User: Which surface of the target, an IS200-family transposase from Gammaproteobacteria, does this antibody Fv cover?
Target: MSLKIEGSLPSFENSFHFHAIAKYRSKVFSPEIAERTEALLFEKSKELGWTIVEFAADEDHIHFLIKSDSEPSQIAHRLFGYSSFALRKEFPELKELNKNQFWASEQCNCISNKSHYDNTVAYIKRHQKV
Starting Fv: VH: EVQLVQSGAEVKKPGESLRISCKGSGYDFTNYFISWVRQMPGKGLEWMGRIYPGYSYINYSPSFQGHVTLSADKSISTAYLQWSSLKASDTAIYYCARGGTFMALGFASWGQGTLVTVSS VL: DIQMTQSPSSLSASVGDRVTITCRASQSIISLLNWYQQKPGKAPKLLIYAADSLESGVPSRFSGRLSGTDFTLTISSLQPEDFATYYCQQSYPIPRTFGQGTKVEIK

Predicted complex (target, then binder):
């Protein structure tokens, strides 16, 4: 799936707000799977020298704010590719639901200024319920 | 400000039931795991289990499975740890704890602890 | 279950000393290892999460490192308020497990 990018580069403080939706909007994010998704994204980001500032998940999608000096398409490729593979390997029920890919929709909002950054942090911290 | 406030110390006899509480404030109670951690006198920390109040999703450590029950009341932002039949070996301090901004990562907020003394 | 083997069980040190505490996981936990400080009569306090990330408000003399399944907590210059018991804890699989603790005592 192509990444949809909003806003202009360079972003404020190399900051990007990512939003990803599970294929067919499947309600796949149990607390355990959300926790594992968070861990996988954090670990891969640390490996690549990137900093996830905030993360949240609900039933069918995730949001996170990340600082990275890479292009948004590379960030998405590395993080969503890795998490899709790892989650489907670790949770057979996810593999049966989406055999070829996990993420159906991926969006990136390039952070434009400090106000946008602060609003994004607050938004993600206010975790949405199903 | 995230705060976890636990119920007061308890003195009980073996075989009695007990429920202790952990009230969360300053955050959305339903969107974070609350873990329970036991510390026996002079000993280290032991993870007992956790509850995600939004779904009543619970995991127990095998060492505590069947001995304790975790529950929560979302309407008053309170998690509970319960025994149906206490043993003398349940004498310990019990902490509730919540992670920071990442659910998979460390316990950034802790309750003050509840001392439970079980003696004949 | 993942066993966390923490060493040493205790150590004596002087103010200003460099202190290193180690923790070994019985199998891979990626980088999902946390360090806590606990003083008598108090709840544990998170120092480091994800092996090497410093928790907000924690002094920079604390640092963490990992190599494979070996994790270290270092206090670069021990201060009087650092005499406490330290625990590692893995947060990768359920159940979460703690090391047995390291008591850091004044020499």
């Amino acid at each position: 799936m192509s990444l949809k990018i909003e806003g202009s580069l360079p972003s404020f403080e190399n900051s990007f707000h990512f939003h990803a939706i599970a294929k067919y909007r499947s309600k796949v994010f149990s607390p355990e799977i959300a926790e594992r998704t968070e861990a996988l994204l954090f670990e891969k980001s640390k490996e690549l020298g990137w900093t996830i500032v905030e993360f949240a998940a609900d039933e069918d999608h995730i949001h996170f704010l990340i600082k990275s000096d890479s292009e948004p398409s590379q960030i998405a490729h590395r993080l969503f590719g890795y998490s899709s593979f790892a989650l489907r390997k670790e949770f057979p029920e996810l593999k049966e639901l989406n055999k070829n890919q996990f993420w159906a929709s991926e969006q990136c909002n390039c952070i434009s200024n400090k106000s946008h950054y602060d609003n994004t942090v607050a938004y993600i911290k206010r975790h949405q319920k199903v | 400000e995230v705060q976890l406030v636990q119920s007061g110390a308890e003195v009980k006899k073996p075989g009695e039931s007990l429920r202790i509480s952990c009230k969360g404030s300053g955050y959305d109670f339903t969107n974070y795991f609350i873990s329970w951690v036991r510390q026996m006198p002079g000993k280290g920390l032991e993870w007992m289990g956790r509850i995600y109040p939004g779904y009543s999703y619970i995991n127990y450590s095998p060492s505590f499975q069947g001995h304790v029950t975790l529950s929560a009341d979302k309407s008053i932002s309170t998690a509970y740890l319960q025994w149906s039949s206490l043993k003398a070996s349940d004498t310990a301090i019990y902490y509730c704890a919540r992670g920071g901004t990442f659910m998979a990562l460390g316990f950034a907020s802790w309750g003050q602890g509840t001392l439970v003394t079980v003696s004949s | 279950d993942i066993q966390m083997t923490q060493s040493p069980s205790s150590l004596s040190a002087s103010v200003g000393d460099r202190v290193t505490i180690t923790c070994r996981a019985s199998q891979s936990i990626i980088s999902l290892l946390n360090w806590y400080q606990q003083k008598p009569g108090k709840a544990p306090k998170l120092l480091i999460y994800a092996a090497d990330s410093l928790e907000s408000g924690v002094p920079s003399r604390f640092s963490g490192r990992l190599s494979g399944t070996d994790f270290t907590l270092t206090i670069s210059s021990l201060q009087p308020e650092d005499f406490a018991t330290y625990y590692c804890q893995q947060s990768y699989p359920i159940p979460r497990t703690f090391g047995q603790g390291t008591k850091v005592e004044i020499k």

Advisor: Mainly a glutamate-rich helix running from Pro31 to Lys46, and a neighbouring strand. Numbering is sequential along each chain; antibody residues are marked VH or VL, and all others are the target's. Structures and binding effects here are model predictions, so experiments could disagree. Each round is compared with the template, the best design so far.

User: VL Arg96 in CDR-L3 forms a salt bridge with Glu35. In which direction does p.Arg96His push predicted binding?

Advisor: Nowhere much, so the template stays. Histidine makes no steady contact, but new contacts elsewhere, including a VH Thr101 hydrogen bond to Glu54, may compensate.

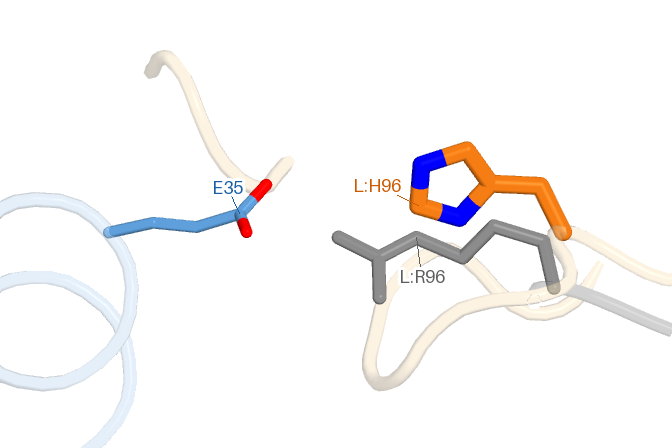
VL p.Arg96His near Glu35, with the old side chain gray, the new orange and target residues blue. Here and below, any dashes link polar atoms that lie close in one sampled model; the discussion ignores those that don't recur across predictions.

User: VL Ile30 in CDR-L1 rests against Glu43. Would you expect p.Ile30Gln to make a stronger or weaker binder?

Advisor: Stronger, by prediction, and it is kept. Glutamine only grazes Arg36, Glu43 and Tyr82, while VL Leu32 gains contact with Glu43 and VH Met103 with Glu35. A polar amide probably suits these charged surroundings better.

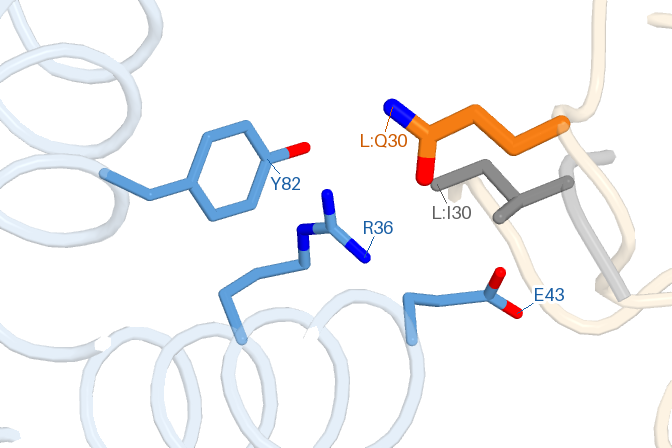
VL p.Ile30Gln with Arg36, Glu43 and Tyr82.

User: VH Tyr52 in CDR-H2 lies on Pro31, and VL Ser53 in CDR-L2 brushes Lys46. Explain what VH p.Tyr52His with VL p.Ser53Ile does.

Advisor: The pair enhances predicted binding and joins the template. Histidine contacts Pro31 and Val130, and isoleucine skims Phe42. VH Tyr55 also reaches Val130, while VH Asn31 trades His127 for a hydrogen bond to the Gln128 backbone. Engaging the target's tail may help, but neither mutation can be credited alone.

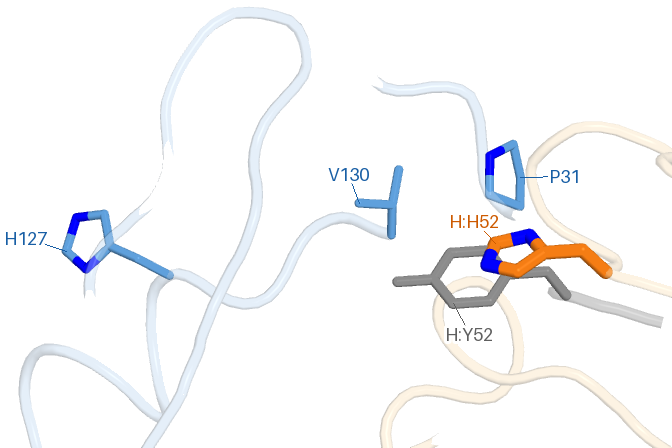
VH p.Tyr52His with Pro31, His127 and Val130.

User: VH Tyr32 in CDR-H1 just reaches Gln128. How does p.Tyr32Gly stack up against the template?

Advisor: Ahead in predicted binding, so it carries forward. Glycine forms a backbone-to-backbone hydrogen bond with Val130, probably because removing the side chain lets the tail approach.

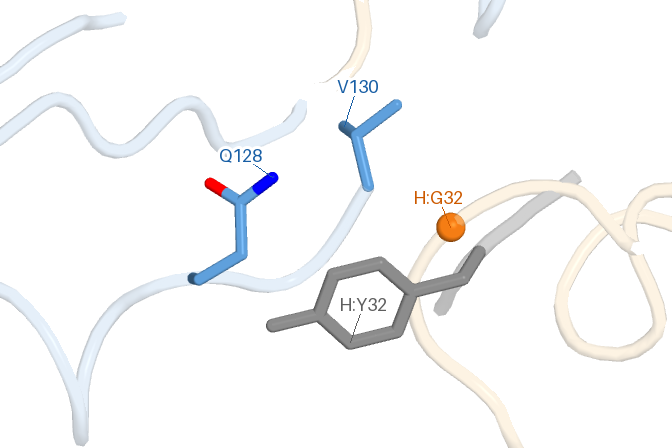
VH p.Tyr32Gly with Gln128 and Val130.

User: VH Leu105 in CDR-H3 sits against Phe42, and VL Asp52 in CDR-L2 pairs with Lys46. Do VH p.Leu105His and VL p.Asp52Glu together represent an improvement?

Advisor: No, a large predicted regression, and both are dropped. The antibody shifts, histidine only brushes Glu54 and Lys125, and glutamate finds no steady partner. Losing both a hydrophobic contact and a salt bridge may unseat CDR-H3, which also gives up contacts with Ala34, Glu35 and Ile52.

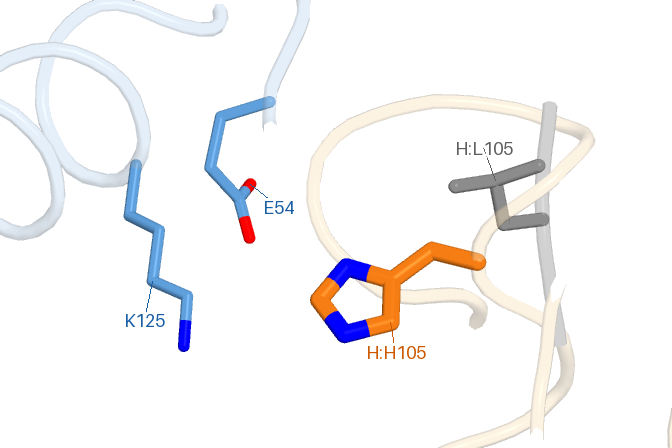
VH p.Leu105His with Glu54 and Lys125, the old binder overlaid on the new pose.

User: VH Phe33 in CDR-H1 covers Pro31. VH Ala104 in CDR-H3 contacts Glu35 and Ala39, its backbone hydrogen-bonding to Glu38. Which way do p.Phe33Arg and p.Ala104Asp push binding?

Advisor: Sharply downward in the model; neither is kept. Arginine hydrogen-bonds to the Pro31 backbone, aspartate lands near Glu35, and VH Gly32 loses its bond to Val130. Charge repulsion and lost aromatic packing could both contribute.

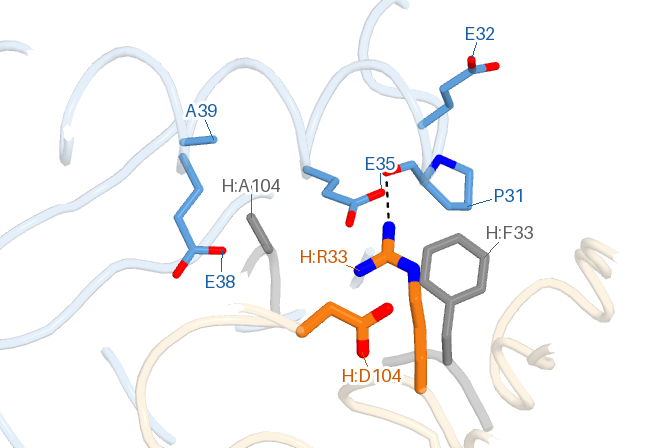
VH p.Phe33Arg and p.Ala104Asp with Pro31, Glu35, Glu38 and Ala39.

User: VH Tyr55 in CDR-H2 touches Pro31 and Val130. Would p.Tyr55Lys give a stronger or weaker binder?

Advisor: Neither; predicted binding is comparable, and tyrosine stays. Lysine retains Pro31 and forms a salt bridge with Glu59, perhaps offsetting the lost Val130 contact.

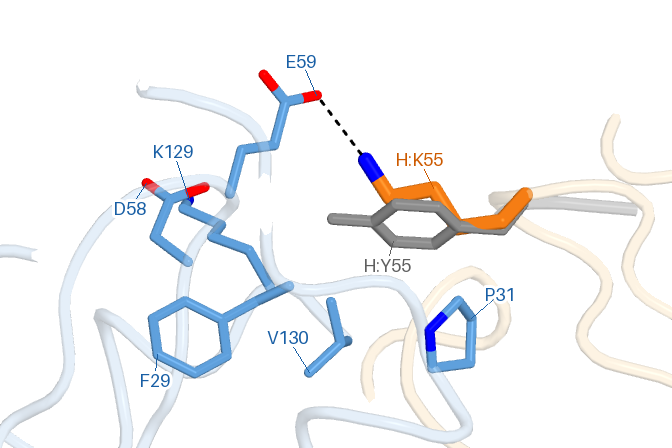
VH p.Tyr55Lys with Pro31, Glu59 and Val130.

User: VL Tyr92 in CDR-L3 leans on Arg36. What does p.Tyr92Phe do to binding?

Advisor: It leaves predicted binding about unchanged, and the template stands. Phenylalanine also leans on Arg36, suggesting that the hydroxyl is dispensable.

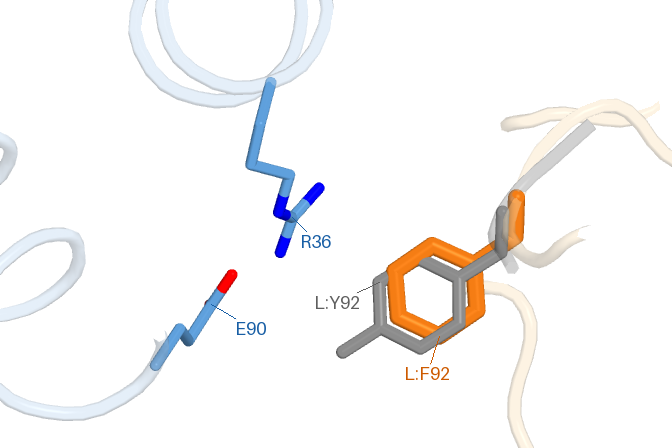
VL p.Tyr92Phe with Arg36 and Glu90.

User: VL Ile94 in CDR-L3 has no steady target contact. How does p.Ile94Pro compare with the template?

Advisor: It is predicted to come out ahead, and is adopted. Proline hardly touches Glu35, but VL Tyr92 now packs there, VH Ala104 no longer does, and VL Ser31 gains Lys46. The benefit may be indirect, through a stiffer loop.

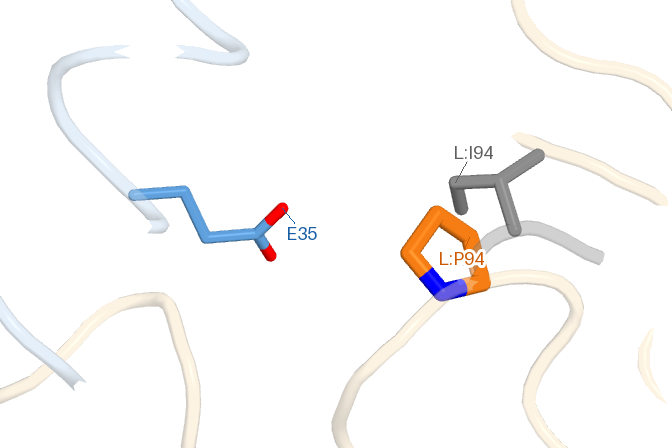
VL p.Ile94Pro with Glu35.

User: VH Phe33 still covers Pro31. Is p.Phe33Lys an improvement?

Advisor: No, predicted binding is far worse, so phenylalanine remains. Lysine only grazes Val130; VH Asn31 loses its Gln128 bond, and VH Met103 loses Ala34. As with arginine, a flexible charged chain seems a poor substitute for a ring against proline.

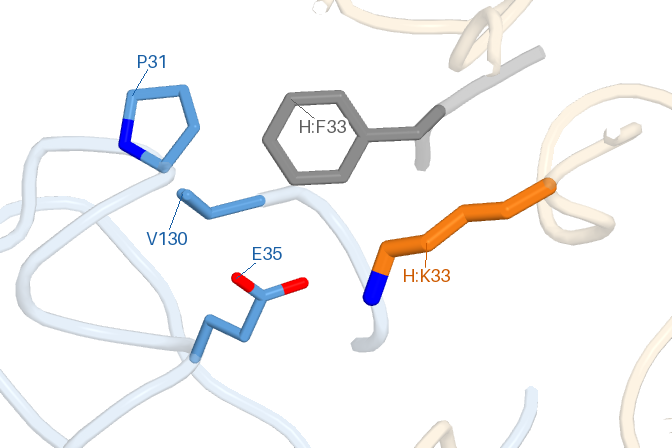
VH p.Phe33Lys with Pro31, Glu35 and Val130.

User: VH Phe102 in CDR-H3 nestles among Glu38, Phe42, Ile52, Glu54 and Phe55, while VL Tyr92 contacts Glu35 and Arg36. Where do VH p.Phe102Tyr and VL p.Tyr92Leu push binding?

Advisor: Downward, the model predicts, and both are discarded. The new tyrosine hydrogen-bonds to the Ile52 backbone but loses Glu54 and Phe55, while leucine scarcely reaches Arg36. Reduced packing at either site could be responsible.

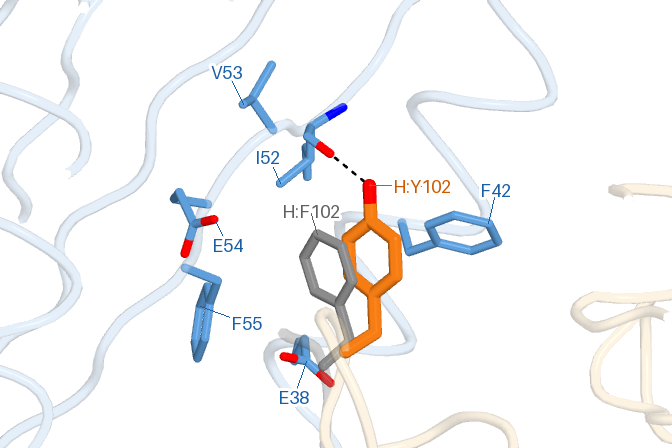
VH p.Phe102Tyr with Glu38, Phe42, Ile52, Glu54 and Phe55.

User: VH Ala104 hydrogen-bonds to Glu38 through its backbone. Would you call p.Ala104Tyr stronger or weaker?

Advisor: Weaker in the prediction, so alanine stays. Tyrosine keeps that bond, contacts Ala34, Glu35 and Glu38, and hydrogen-bonds to the Val130 backbone. However, VH Met103 leaves Ala34 and Glu35 for Gln128, suggesting that the ring displaces a useful neighbour.

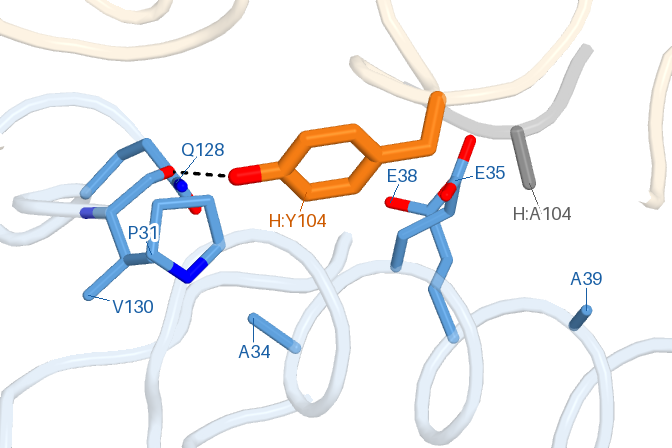
VH p.Ala104Tyr with Ala34, Glu35, Glu38 and Val130.

User: VL Asp52 forms its salt bridge with Lys46. Explain what p.Asp52Glu does alone.

Advisor: Predicted binding is essentially unchanged, as is the template. Glutamate preserves the bridge, so either acid seems to serve. That points to VH p.Leu105His, or the combination, as the cause of the earlier drop.

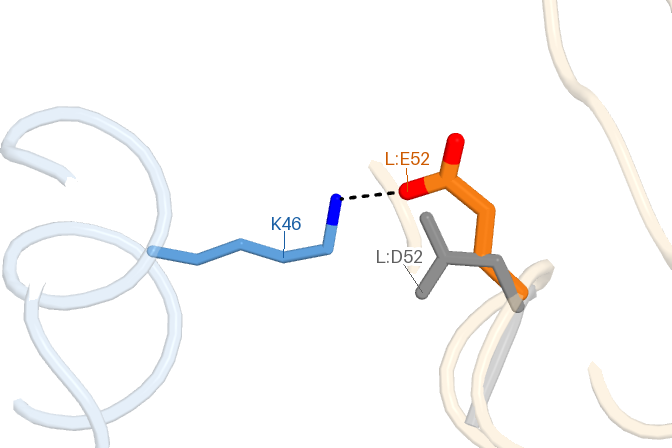
VL p.Asp52Glu with Lys46.

User: VH Gly32 bonds backbone to backbone with Val130. How does p.Gly32Leu stack up?

Advisor: Behind the template in predicted binding, so glycine stays. Leucine loses the bond and merely brushes Gln128, as tyrosine did. Bulk here apparently holds the tail away.

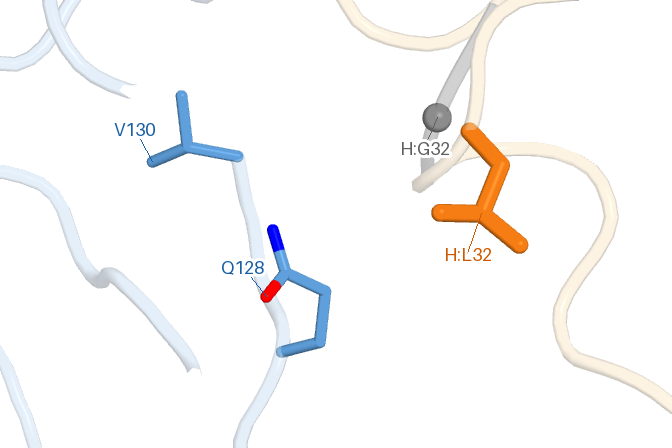
VH p.Gly32Leu with Gln128 and Val130.

User: VL Ser31 in CDR-L1 hydrogen-bonds to Glu43 through backbone and side chain, and touches Lys46, the partner of VL Asp52. Do p.Ser31Asp and p.Asp52Glu together improve binding?

Advisor: No, the predicted regression is large, and neither is kept. Both acids form salt bridges with Lys46, but the new aspartate sits near Glu43 without serine's hydrogen bonds. Since p.Asp52Glu alone is neutral, that exchange of bonds for repulsion is the likely cause.

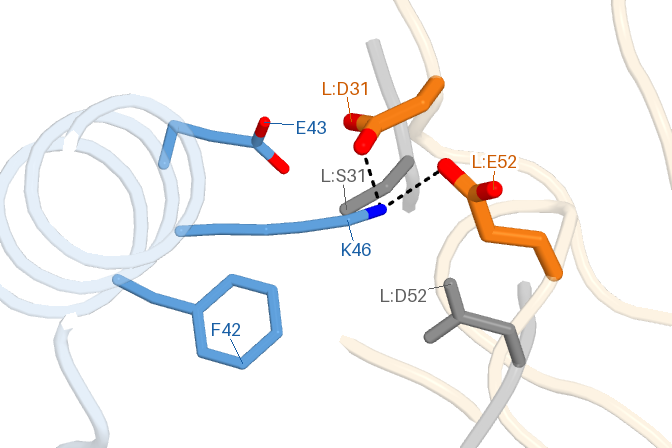
VL p.Ser31Asp and p.Asp52Glu with Phe42, Glu43 and Lys46.

User: VH Phe102 lies between the helix and strand, against Glu38, Phe42, Ile52, Glu54 and Phe55. In which direction does p.Phe102Lys push binding?

Advisor: Downward, by prediction, so it is dropped. Lysine forms a salt bridge with Glu54 but gives up the ring's packing, and VH Tyr57 loses Glu32. One charge pair apparently cannot replace filling this largely hydrophobic pocket.

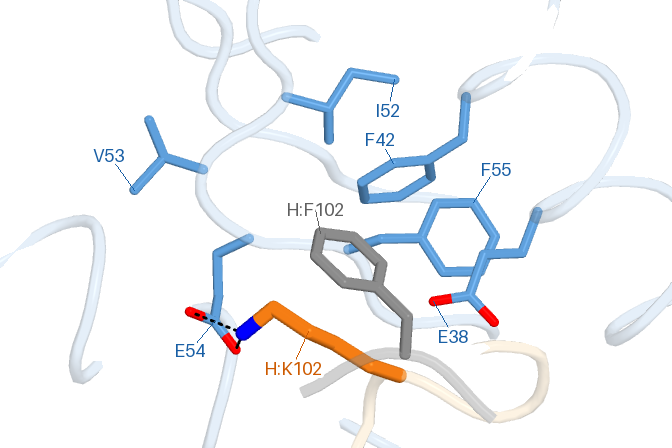
VH p.Phe102Lys with Glu38, Phe42, Ile52, Glu54 and Phe55.

User: Which design is best overall?

Advisor: The one with VH p.Tyr32Gly and p.Tyr52His, plus VL p.Ile30Gln, p.Ser53Ile and p.Ile94Pro. Its predicted binding is far better than the starting design's, and its interface is modelled confidently.
Final Fv: VH: EVQLVQSGAEVKKPGESLRISCKGSGYDFTNGFISWVRQMPGKGLEWMGRIHPGYSYINYSPSFQGHVTLSADKSISTAYLQWSSLKASDTAIYYCARGGTFMALGFASWGQGTLVTVSS VL: DIQMTQSPSSLSASVGDRVTITCRASQSIQSLLNWYQQKPGKAPKLLIYAADILESGVPSRFSGRLSGTDFTLTISSLQPEDFATYYCQQSYPPPRTFGQGTKVEIK

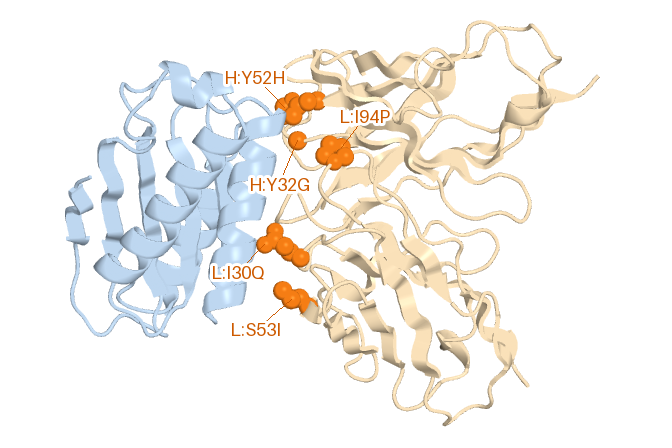
The final complex, with the target pale blue, the binder pale orange and side chains differing from the start as orange spheres.

User: What does this target want from a binder?

Advisor: The predictions favor hydrophobic anchors: VH Phe33 on Pro31, VH Phe102 among Phe42, Ile52 and Phe55, and probably VH Leu105 on Phe42. They favor small residues where the fit is close, with VH Gly32 admitting Val130 and VH Ala104 leaving room for VH Met103 as both bond to Glu38.

Around these, they favor neutral polar VL Gln30 and Ser31 by Glu43, proline at VL 94, and VH His52 together with VL Ile53. Either acid serves at VL 52, as does tyrosine or phenylalanine at VL 92. VH Arg50 pairs with Glu35 and VH Tyr57 with Glu32, though neither is varied.

They argue against acids facing Glu35 or Glu43, bulk at VH 32 or 104, and trading an aromatic anchor for a positive charge, however acidic the surface looks.